Interviewer: Two sequences open the discussion. The target is the type II secretion system protein GspH from unclassified Nitrosomonadales, possibly just one domain of it: MVIAGIMLGMVSFNAMPDDRQALQHDAQRIALLLQLARDEAIVRNRPIAFEAEADRYRFLLHDENTWQILKQDDLLREREFKRFPVTFSITPPLIGQTTPLRIIFGREPVDKPFVLTLAVGDAQAAIRADGIGHFTVE
The binder is a nanobody of 118 residues, numbered straight along the chain, and it starts as: EVQLVESGGGLVQPGGSLRLSCAASDYTVSLDLMGWYRQAPGKGREFVAAIDYNGKPYYADSVKGRFTISRDNSKNTVYLQMNSLRAEDTAVYYCAAIILGGALFGYWGQGTQVTVSS

This is the structural model for those sequences.
């Protein structure tokens, strides 16, 4: 019996999702978390920032003139991307932006709209923010 | 326009070392994430290592502990020290970069061949 092992041997039982599937999952989660972070900034009356590096992202709370990691929050905690390195593009561009990317949500219910594009390998995903609380993955 | 120029590839025996360099042609442009990808014959392009503007490195599991990435921001140059080379490291190595300000990888070198043969 033949070559079933080769065909299945090219596929691990625990095969990692392809870059596109992994990135889409991360983008969908991030869109939900951005909405939560924006709402929390208003509720707490304190700015909240989304901050991303090539392998992970986190949320920071601006309190006492410093940015503090929201490590106690089960939803707004630091997470690793499923695949890396993830690269970012934001439209319109942020002046002076470097890695890590930082997007700040103020205490007001109206923000600037943007499109955040994420990429890994040949895969891309975009998150559109309309500036009034809606975040959609494209 | 930024052009990336790789150097340092070559033929080496298993267990040997090579040091790759990649320099940007335009020093007026600051680069953010810089890194290396590789492509073996008949395979897709595979991530190897990257280093961000602040010097934080990122490595694929297959090279962690053997390869070291570093950069010189004043020269827009990235280096890849490859130690303990194996036959499976044989590939064309491509330099890649993003300009400061968060663009996607928009700059790629032409590649440099690394061959590890017994």
């Amino acid at each position: 019996m033949v070559i079933a092992g080769i065909m299945l041997g090219m596929v691990s039982f625990n095969a990692m999702p392809d870059d596109r599937q992994a990135l889409q999952h991360d983008a969908q989660r991030i869109a939900l978390l951005l909405q939560l972070a924006r709402d929390e900034a208003i509720v707490r009356n304190r700015p909240i920032a989304f901050e991303a590096e090539a392998d992970r992202y986190r949320f920071l709370l601006h309190d006492e003139n410093t940015w503090q990691i929201l490590k106690q929050d089960d939803l707004l905690r630091e997470r690793e991307f499923k695949r890396f390195p993830v690269t970012f593009s934001i439209t319109p561009p942020l002046i002076g932006q470097t890695t890590p990317l930082r997007i700040i949500f103020g205490r007001e219910p109206v923000d600037k709209p943007f499109v955040l594009t994420l990429a890994v390998g040949d895969a891309q995903a975009a998150i559109r923010a309309d500036g009034i609380g809606h975040f959609t993955v494209e | 326009e930024v052009q990336l120029v790789e150097s340092g590839g070559g033929l080496v025996q298993p267990g040997g070392s090579l040091r790759l360099s990649c320099a940007a042609s335009d020093y007026t442009v600051s680069l953010d994430l810089m890194g290396w990808y590789r492509q073996a014959p008949g395979k897709g392009r595979e991530f190897v290592a990257a280093i961000d503007y602040n010097g934080k490195p990122y490595y694929a599991d297959s090279v962690k502990g053997r390869f070291t990435i570093s950069r010189d921001n004043s020269k827009n140059t990235v280096y890849l020290q490859m130690n303990s080379l194996r036959a499976e490291d044989t590939a064309v190595y491509y330099c890649a970069a993003i300009i400061l300000g968060g663009a996607l990888f928009g700059y790629w070198g032409q590649g440099t061949q690394v061959t590890v043969s017994s």
Which part of the target does it face?

Designer: It faces a patch built from strands and loops. The strands supply the target's Glu53, Thr87 to Ile90, Thr117, Ala119 and Gln124; the loops supply Ala54, Asp55, Phe84, Pro85 and the run from Gly96 to Pro100. So the patch mixes acidic, greasy and small polar residues.

On the binder, CDR1 contributes Asp32, which hydrogen-bonds to the target's Thr99. In CDR2, Asp52 touches Thr99, Asn54 hydrogen-bonds to the backbone of Thr99, Lys56 forms salt bridges with Glu53 and Asp55 but lies near the like-charged Arg56, and Tyr58 rests against Ala54, Asp55 and Phe84. Framework Phe47 covers Phe84 and Pro85. In CDR3, Ile98 and Phe105 touch Thr87, while Leu104 lies against Phe88, Ser89, Thr117, Ala119 and Gln124. The structures and the binding outcomes alike are computed from models of the two proteins together, not measured.

Interviewer: The first step is p.Tyr58Trp, in CDR2. One large aromatic side chain replaces another. What happens?

Designer: The variant is a far poorer predicted binder, so the parent sequence stays as it is. Tyr58 starts out against the target's Ala54, Asp55 and Phe84. With Trp58 the model gives no dependable placement, so no new contacts can be read. Tryptophan is bulkier, and its size may not suit this spot.

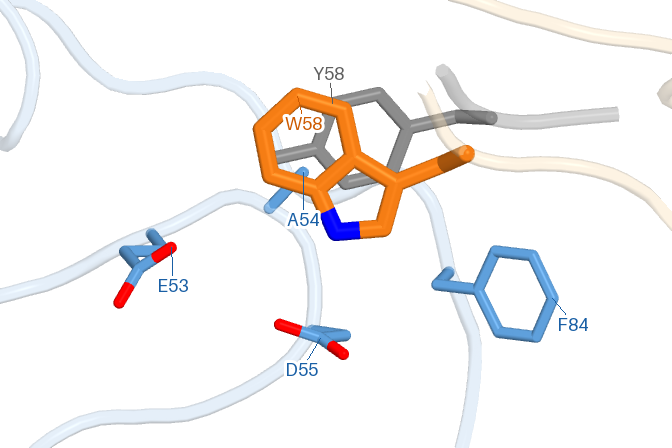
p.Tyr58Trp beside the target's Glu53, Ala54, Asp55 and Phe84, with the old side chain in gray, the new one in orange and the target's residues in blue. These views use one predicted model apiece and draw its polar contacts as dashes; the text goes by what most predictions agree on, which may be fewer bonds.

Interviewer: Now CDR3, with two changes at once: p.Leu100Gln/p.Leu104Gly. One leucine becomes polar and the other loses its side chain. Does the pair help or hurt?

Designer: It is a better predicted binder and becomes the parent sequence. Leu100 only grazes the target's Gln97 and Thr98; Gln100 hydrogen-bonds to the backbone of Gly96 and Gln97 and rests on Gly96, Gln97 and Thr98. At 104 the leucine's broad greasy contact disappears, but the backbone of Gly104 hydrogen-bonds to Thr87.

The binder also shifts. Asp32 now touches Thr98, the backbone of Gly101 hydrogen-bonds to Ser89, and Ala103 meets Phe88. Polar contacts may be making up for the lost greasy surface, but the pair is tested together, so neither change earns the credit alone.

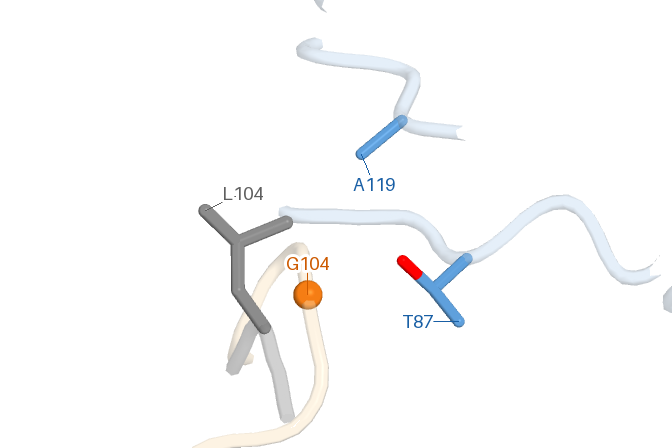
p.Leu104Gly near the target's Thr87 and Ala119, with the old binder laid onto the new pose.

Interviewer: The next step is p.Asp32Gly in CDR1, which removes a charged side chain altogether. How does the prediction respond?

Designer: It barely moves: the variant is about as good a predicted binder, and the change is not carried forward. Asp32 touches the target's Thr98 and Thr99 and hydrogen-bonds to both the side chain and the backbone of Thr99. Gly32 has no steady contact.

The binder shifts again, and Tyr53 picks up Thr99 and Pro100, while Asp52 loses Thr99, Gln100 loses Thr98 and Ala103 loses Ser89. The new tyrosine contacts may offset part of the loss.

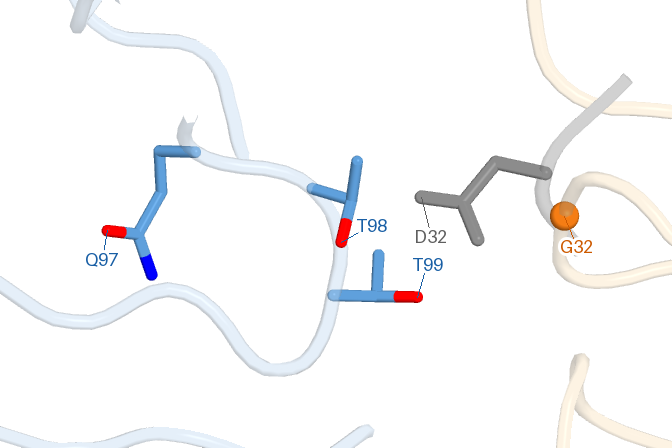
p.Asp32Gly beside the target's Gln97, Thr98 and Thr99.

Interviewer: Back to CDR2 for p.Asp52Ser, an acidic residue exchanged for a small neutral one. Is that an improvement?

Designer: Yes, it is a better predicted binder, and Ser52 joins the parent sequence. The residue itself touches the target's Thr99 both before and after, so the differences lie elsewhere.

Tyr58 gains a hydrogen bond to Glu53, and Gly101 gains a backbone-to-backbone hydrogen bond with Gln97. In exchange, Gly101 gives up its hydrogen bond to Ser89, and Ala103 loses Ser89 and Thr117. Serine's smaller size and lack of charge may suit the spot, though the direct contact alone doesn't explain the gain.

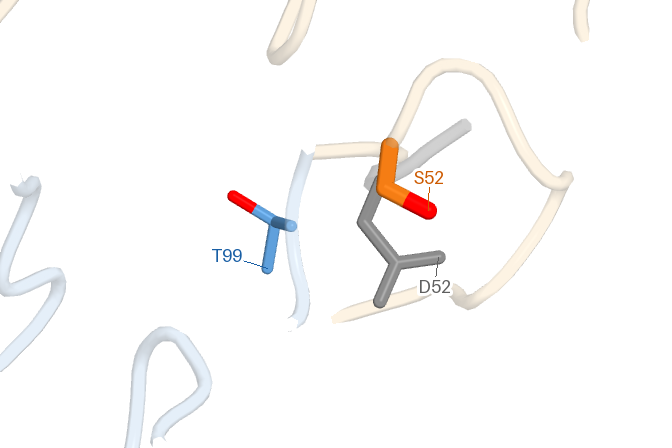
p.Asp52Ser beside the target's Thr99.

Interviewer: Position 58 comes up again, this time as p.Tyr58Arg. The target has acidic residues here. Does a positive charge pay off?

Designer: No, this is a far poorer predicted binder, and Tyr58 stays. In the parent sequence it hydrogen-bonds to the target's Glu53 and rests on Glu53, Ala54 and Asp55. Arg58 does form salt bridges with Asp55 and Glu80, hydrogen-bonds to the backbone of Asp55 and touches Phe84.

But it also sits close to the target's Arg56, and the binder adopts a different pose. Repulsion between like charges may be part of the cost, along with the loss of the tyrosine's contacts with Glu53 and Ala54.

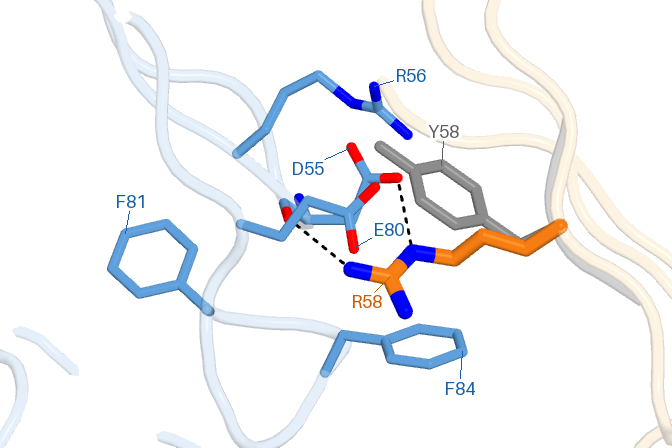
p.Tyr58Arg near the target's Asp55, Arg56, Glu80, Phe81 and Phe84, with the old binder laid onto the new pose.

Interviewer: One residue along, p.Tyr59Ile trades an aromatic side chain for a branched aliphatic one. What does that do?

Designer: Very little: it is about as good a predicted binder, and the parent sequence is unchanged. Tyr59 only brushes the target's Phe84, and so does Ile59. Tyr58 gains a contact with Thr99, with no visible benefit to the prediction. A side chain this far out probably has little to win or lose.

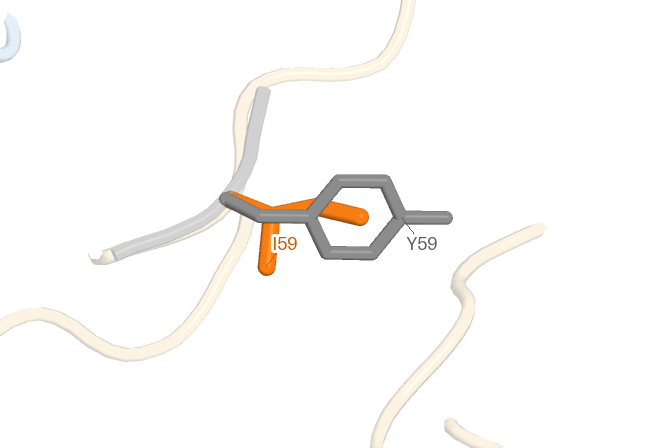
p.Tyr59Ile, with no target residue close enough to be drawn.

Interviewer: And p.Tyr59Leu, a different aliphatic shape at the same position?

Designer: Again the prediction is essentially level, and Tyr59 remains. Leu59 has the same slight contact with the target's Phe84 as the tyrosine does, and no other contact changes. That fits a position at the rim, where the shape of a greasy side chain matters little.

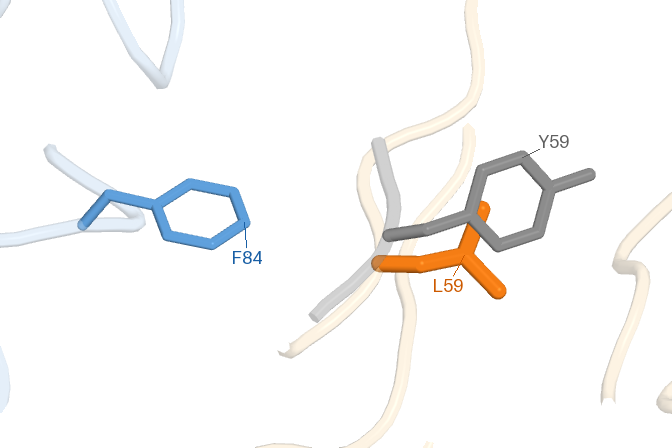
p.Tyr59Leu beside the target's Phe84.

Interviewer: The next step pairs two CDR2 changes, p.Tyr53Glu/p.Tyr58Gly. One tyrosine becomes acidic and the other loses its side chain. How does the pair fare?

Designer: It is a far poorer predicted binder, and neither change is kept. In the parent sequence Tyr53 touches the target's Thr98, while Tyr58 hydrogen-bonds to Glu53 and also covers Ala54 and Asp55. The variant has no trustworthy pose, so its contacts can't be read.

Glycine can't replace what the Tyr58 side chain does, which may account for some of the drop. Still, the two changes come together, and the share of each is unknown.

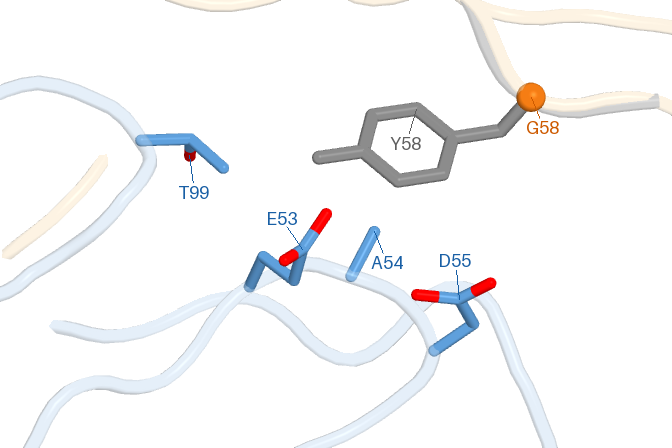
p.Tyr58Gly near the target's Glu53, Ala54, Asp55 and Thr99, with the variant laid onto the earlier design's pose.

Interviewer: In CDR3, p.Gly104Asn puts a polar side chain where the parent sequence has none. Is there room for it?

Designer: The prediction suggests not: it is a poorer predicted binder, and Gly104 stays. Asn104 gains a hydrogen bond to the target's Gln124, but the hydrogen bond from the backbone of Gly104 to Thr87 is gone.

Around it, Ala103 makes a backbone hydrogen bond to Thr87 and touches Ser89, and Tyr58 reaches Thr99, while Phe105 loses Pro85. By count of contacts this looks like a fair trade, so the contacts don't settle the matter; the added bulk may be what costs.

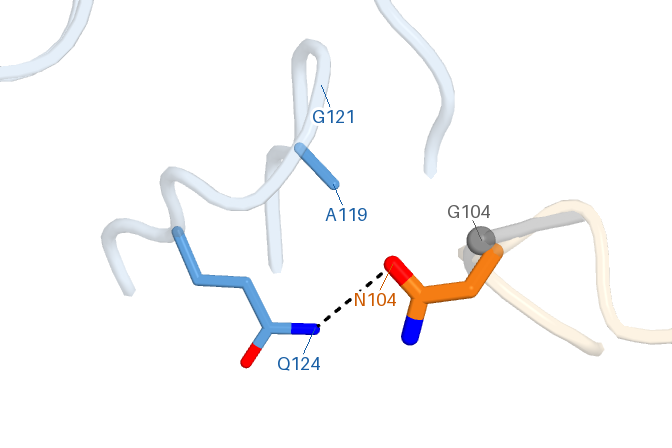
p.Gly104Asn near the target's Ala119, Gly121 and Gln124, with the old binder laid onto the new pose.

Interviewer: Another pair, spanning two loops: p.Tyr59Phe/p.Gly101Ser. Both look modest on paper. Are they?

Designer: Not in the prediction, which makes this a far poorer binder; the parent sequence holds. Phe59 brushes the target's Phe84 just as Tyr59 does. At 101, the backbone-to-backbone hydrogen bond between Gly101 and Gln97 is lost, and Ser101 merely grazes Ser89. Ala103 gains a contact with Ser89.

The lost hydrogen bond makes position 101 the likelier culprit, since serine is larger than glycine, but neither change is tested alone.

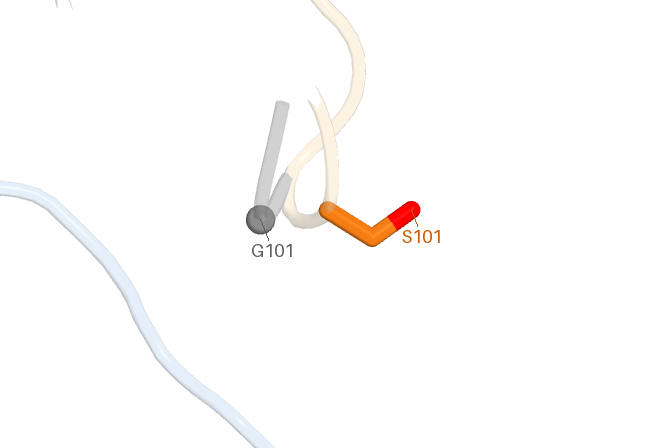
p.Gly101Ser, with the old binder laid onto the new pose and no target residue close enough to be drawn.

Interviewer: Now p.Asp32Tyr/p.Gln100Arg, one change in CDR1 and one in CDR3. An acid becomes aromatic, and a neutral side chain becomes positive. What is the outcome?

Designer: A far poorer predicted binder, so both original residues stay. Asp32 touches the target's Thr98 and Thr99 and hydrogen-bonds to Thr99's side chain and backbone; Gln100 rests on Thr98. With Tyr32 and Arg100 the model can't place the binder reliably.

Both new side chains are larger, which may crowd this area, but nothing here separates their effects.

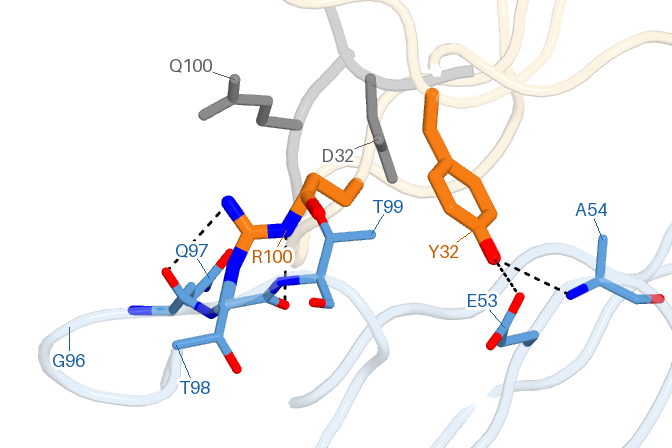
p.Asp32Tyr/p.Gln100Arg near the target's Glu53, Ala54, Gly96, Gln97, Thr98 and Thr99.

Interviewer: Still in CDR1, p.Leu33Val only trims a greasy side chain. Does so small a change register?

Designer: Strongly: it is a far poorer predicted binder, and Leu33 is retained. The leucine has only light contact with the target's Ala54, Thr87 and Thr99, and Val33 comes without a dependable pose. Such slight contacts don't explain so large a drop. Valine's smaller size may leave a gap, but that is a guess.

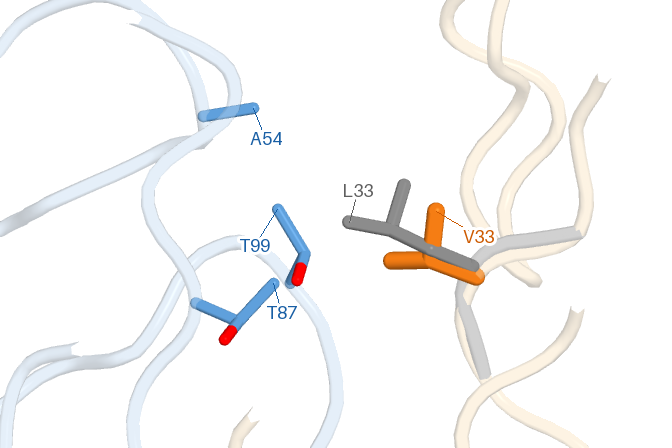
p.Leu33Val near the target's Ala54, Thr87 and Thr99, with the variant laid onto the earlier design's pose.

Interviewer: The same region again, with p.Asp32Asn/p.Leu33Glu. A negative charge leaves one position and appears at its neighbor. How does that go?

Designer: This too is a far poorer predicted binder, and the parent sequence is unchanged. Asp32's hydrogen bonds and contacts at the target's Thr99, and Leu33's light touches on Ala54, Thr87 and Thr99, give way to a model with no reliable placement.

A charged side chain is a poor stand-in for a greasy one, so Glu33 may well contribute, but the pair leaves the blame undivided.

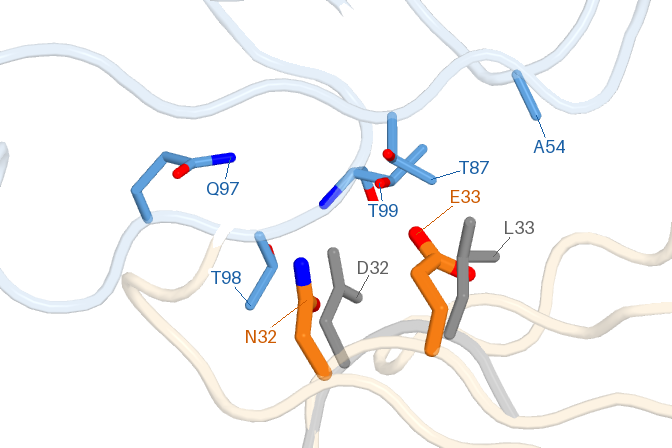
p.Asp32Asn/p.Leu33Glu near the target's Ala54, Thr87, Gln97, Thr98 and Thr99, with the variant laid onto the earlier design's pose.

Interviewer: Over to CDR3 and p.Ile98Val, another slight trim of a greasy side chain. Which way does it go?

Designer: Up: it is a better predicted binder, and Val98 enters the parent sequence. Both isoleucine and valine rest on the target's Thr87. Around them, the backbone of Gly101 gains a hydrogen bond to Ser89, Ala103 touches Ser89, and Phe105 touches Thr87. The slightly smaller side chain may let the rest of the loop sit better.

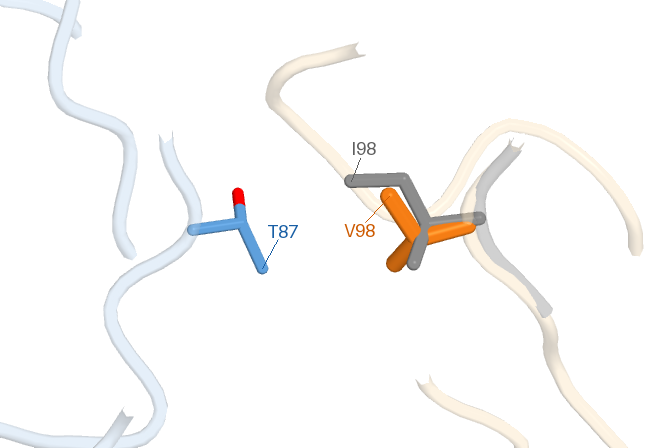
p.Ile98Val beside the target's Thr87.

Interviewer: And p.Tyr58Met, a flexible, greasy side chain in place of the tyrosine?

Designer: It is a far poorer predicted binder, and Tyr58 stays. The hydrogen bond to the target's Glu53 goes, as do the contacts with Glu53 and Asp55; Met58 touches Ala54 and Pro85 instead. The pose shifts, Gly101 loses its backbone hydrogen bond with Gln97, and Phe105 loses Thr87. Methionine has neither an aromatic ring nor a hydroxyl group, which may be why it falls short.

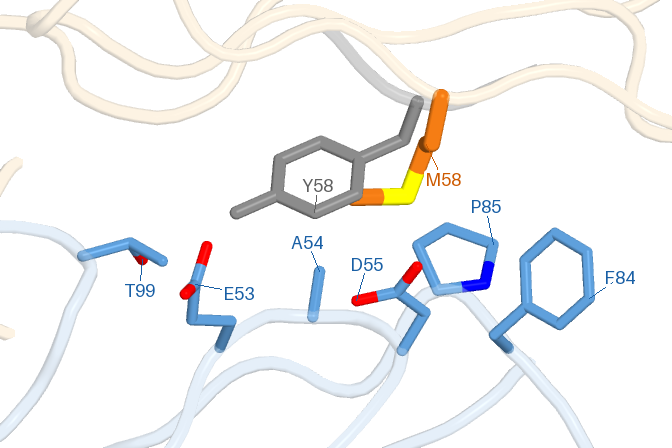
p.Tyr58Met near the target's Glu53, Ala54, Asp55, Phe84, Pro85 and Thr99.

Interviewer: Which design stands as the overall best, and how does it compare with the start?

Designer: It is the parent sequence with p.Asp52Ser/p.Ile98Val/p.Leu100Gln/p.Leu104Gly, a far better predicted binder than the starting nanobody, with a confidently modeled interface. Its sequence is: EVQLVESGGGLVQPGGSLRLSCAASDYTVSLDLMGWYRQAPGKGREFVAAISYNGKPYYADSVKGRFTISRDNSKNTVYLQMNSLRAEDTAVYYCAAVIQGGAGFGYWGQGTQVTVSS

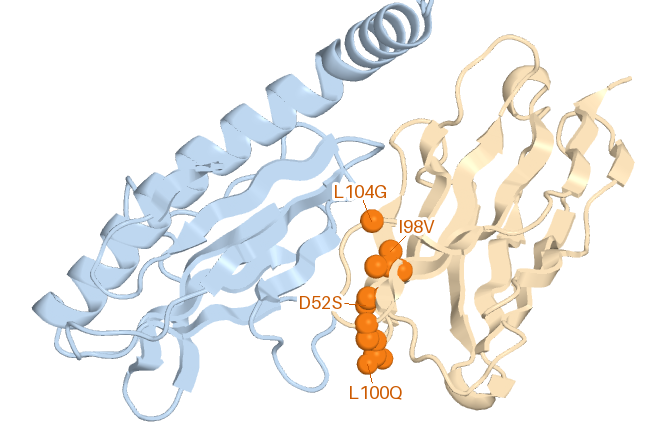
The whole final complex, with the target in pale blue, the binder in pale orange and the side chains that differ from the start as orange spheres.

Interviewer: What, then, does this target want from a binder?

Designer: The predictions favor a tyrosine at 58, facing the target's Glu53, Ala54 and Asp55. Tryptophan, arginine and methionine each do far worse there alone, and glycine does so in a pair. They favor leucine at 33, where even valine is costly, and a small neutral serine at 52.

In CDR3 they favor valine over isoleucine at 98, against Thr87, and glycine over asparagine at 104. Gln100 and Gly104 help as a pair, their shares unknown. Gly101 looks worth keeping for its backbone hydrogen bonds to Ser89 and Gln97, though serine there is tried only alongside another change.

Asp32 bonds to Thr99, yet glycine does about as well in an earlier parent sequence, so its value is uncertain. Position 59 accepts isoleucine or leucine. Phe47, Asn54 and Lys56 keep their contacts with Phe84 and Pro85, Thr99, and Glu53 respectively, but are never varied.

What to avoid is extra bulk at 104, a positive charge at 58 near the target's Arg56, and the assumption that a new salt bridge or hydrogen bond must improve predicted binding.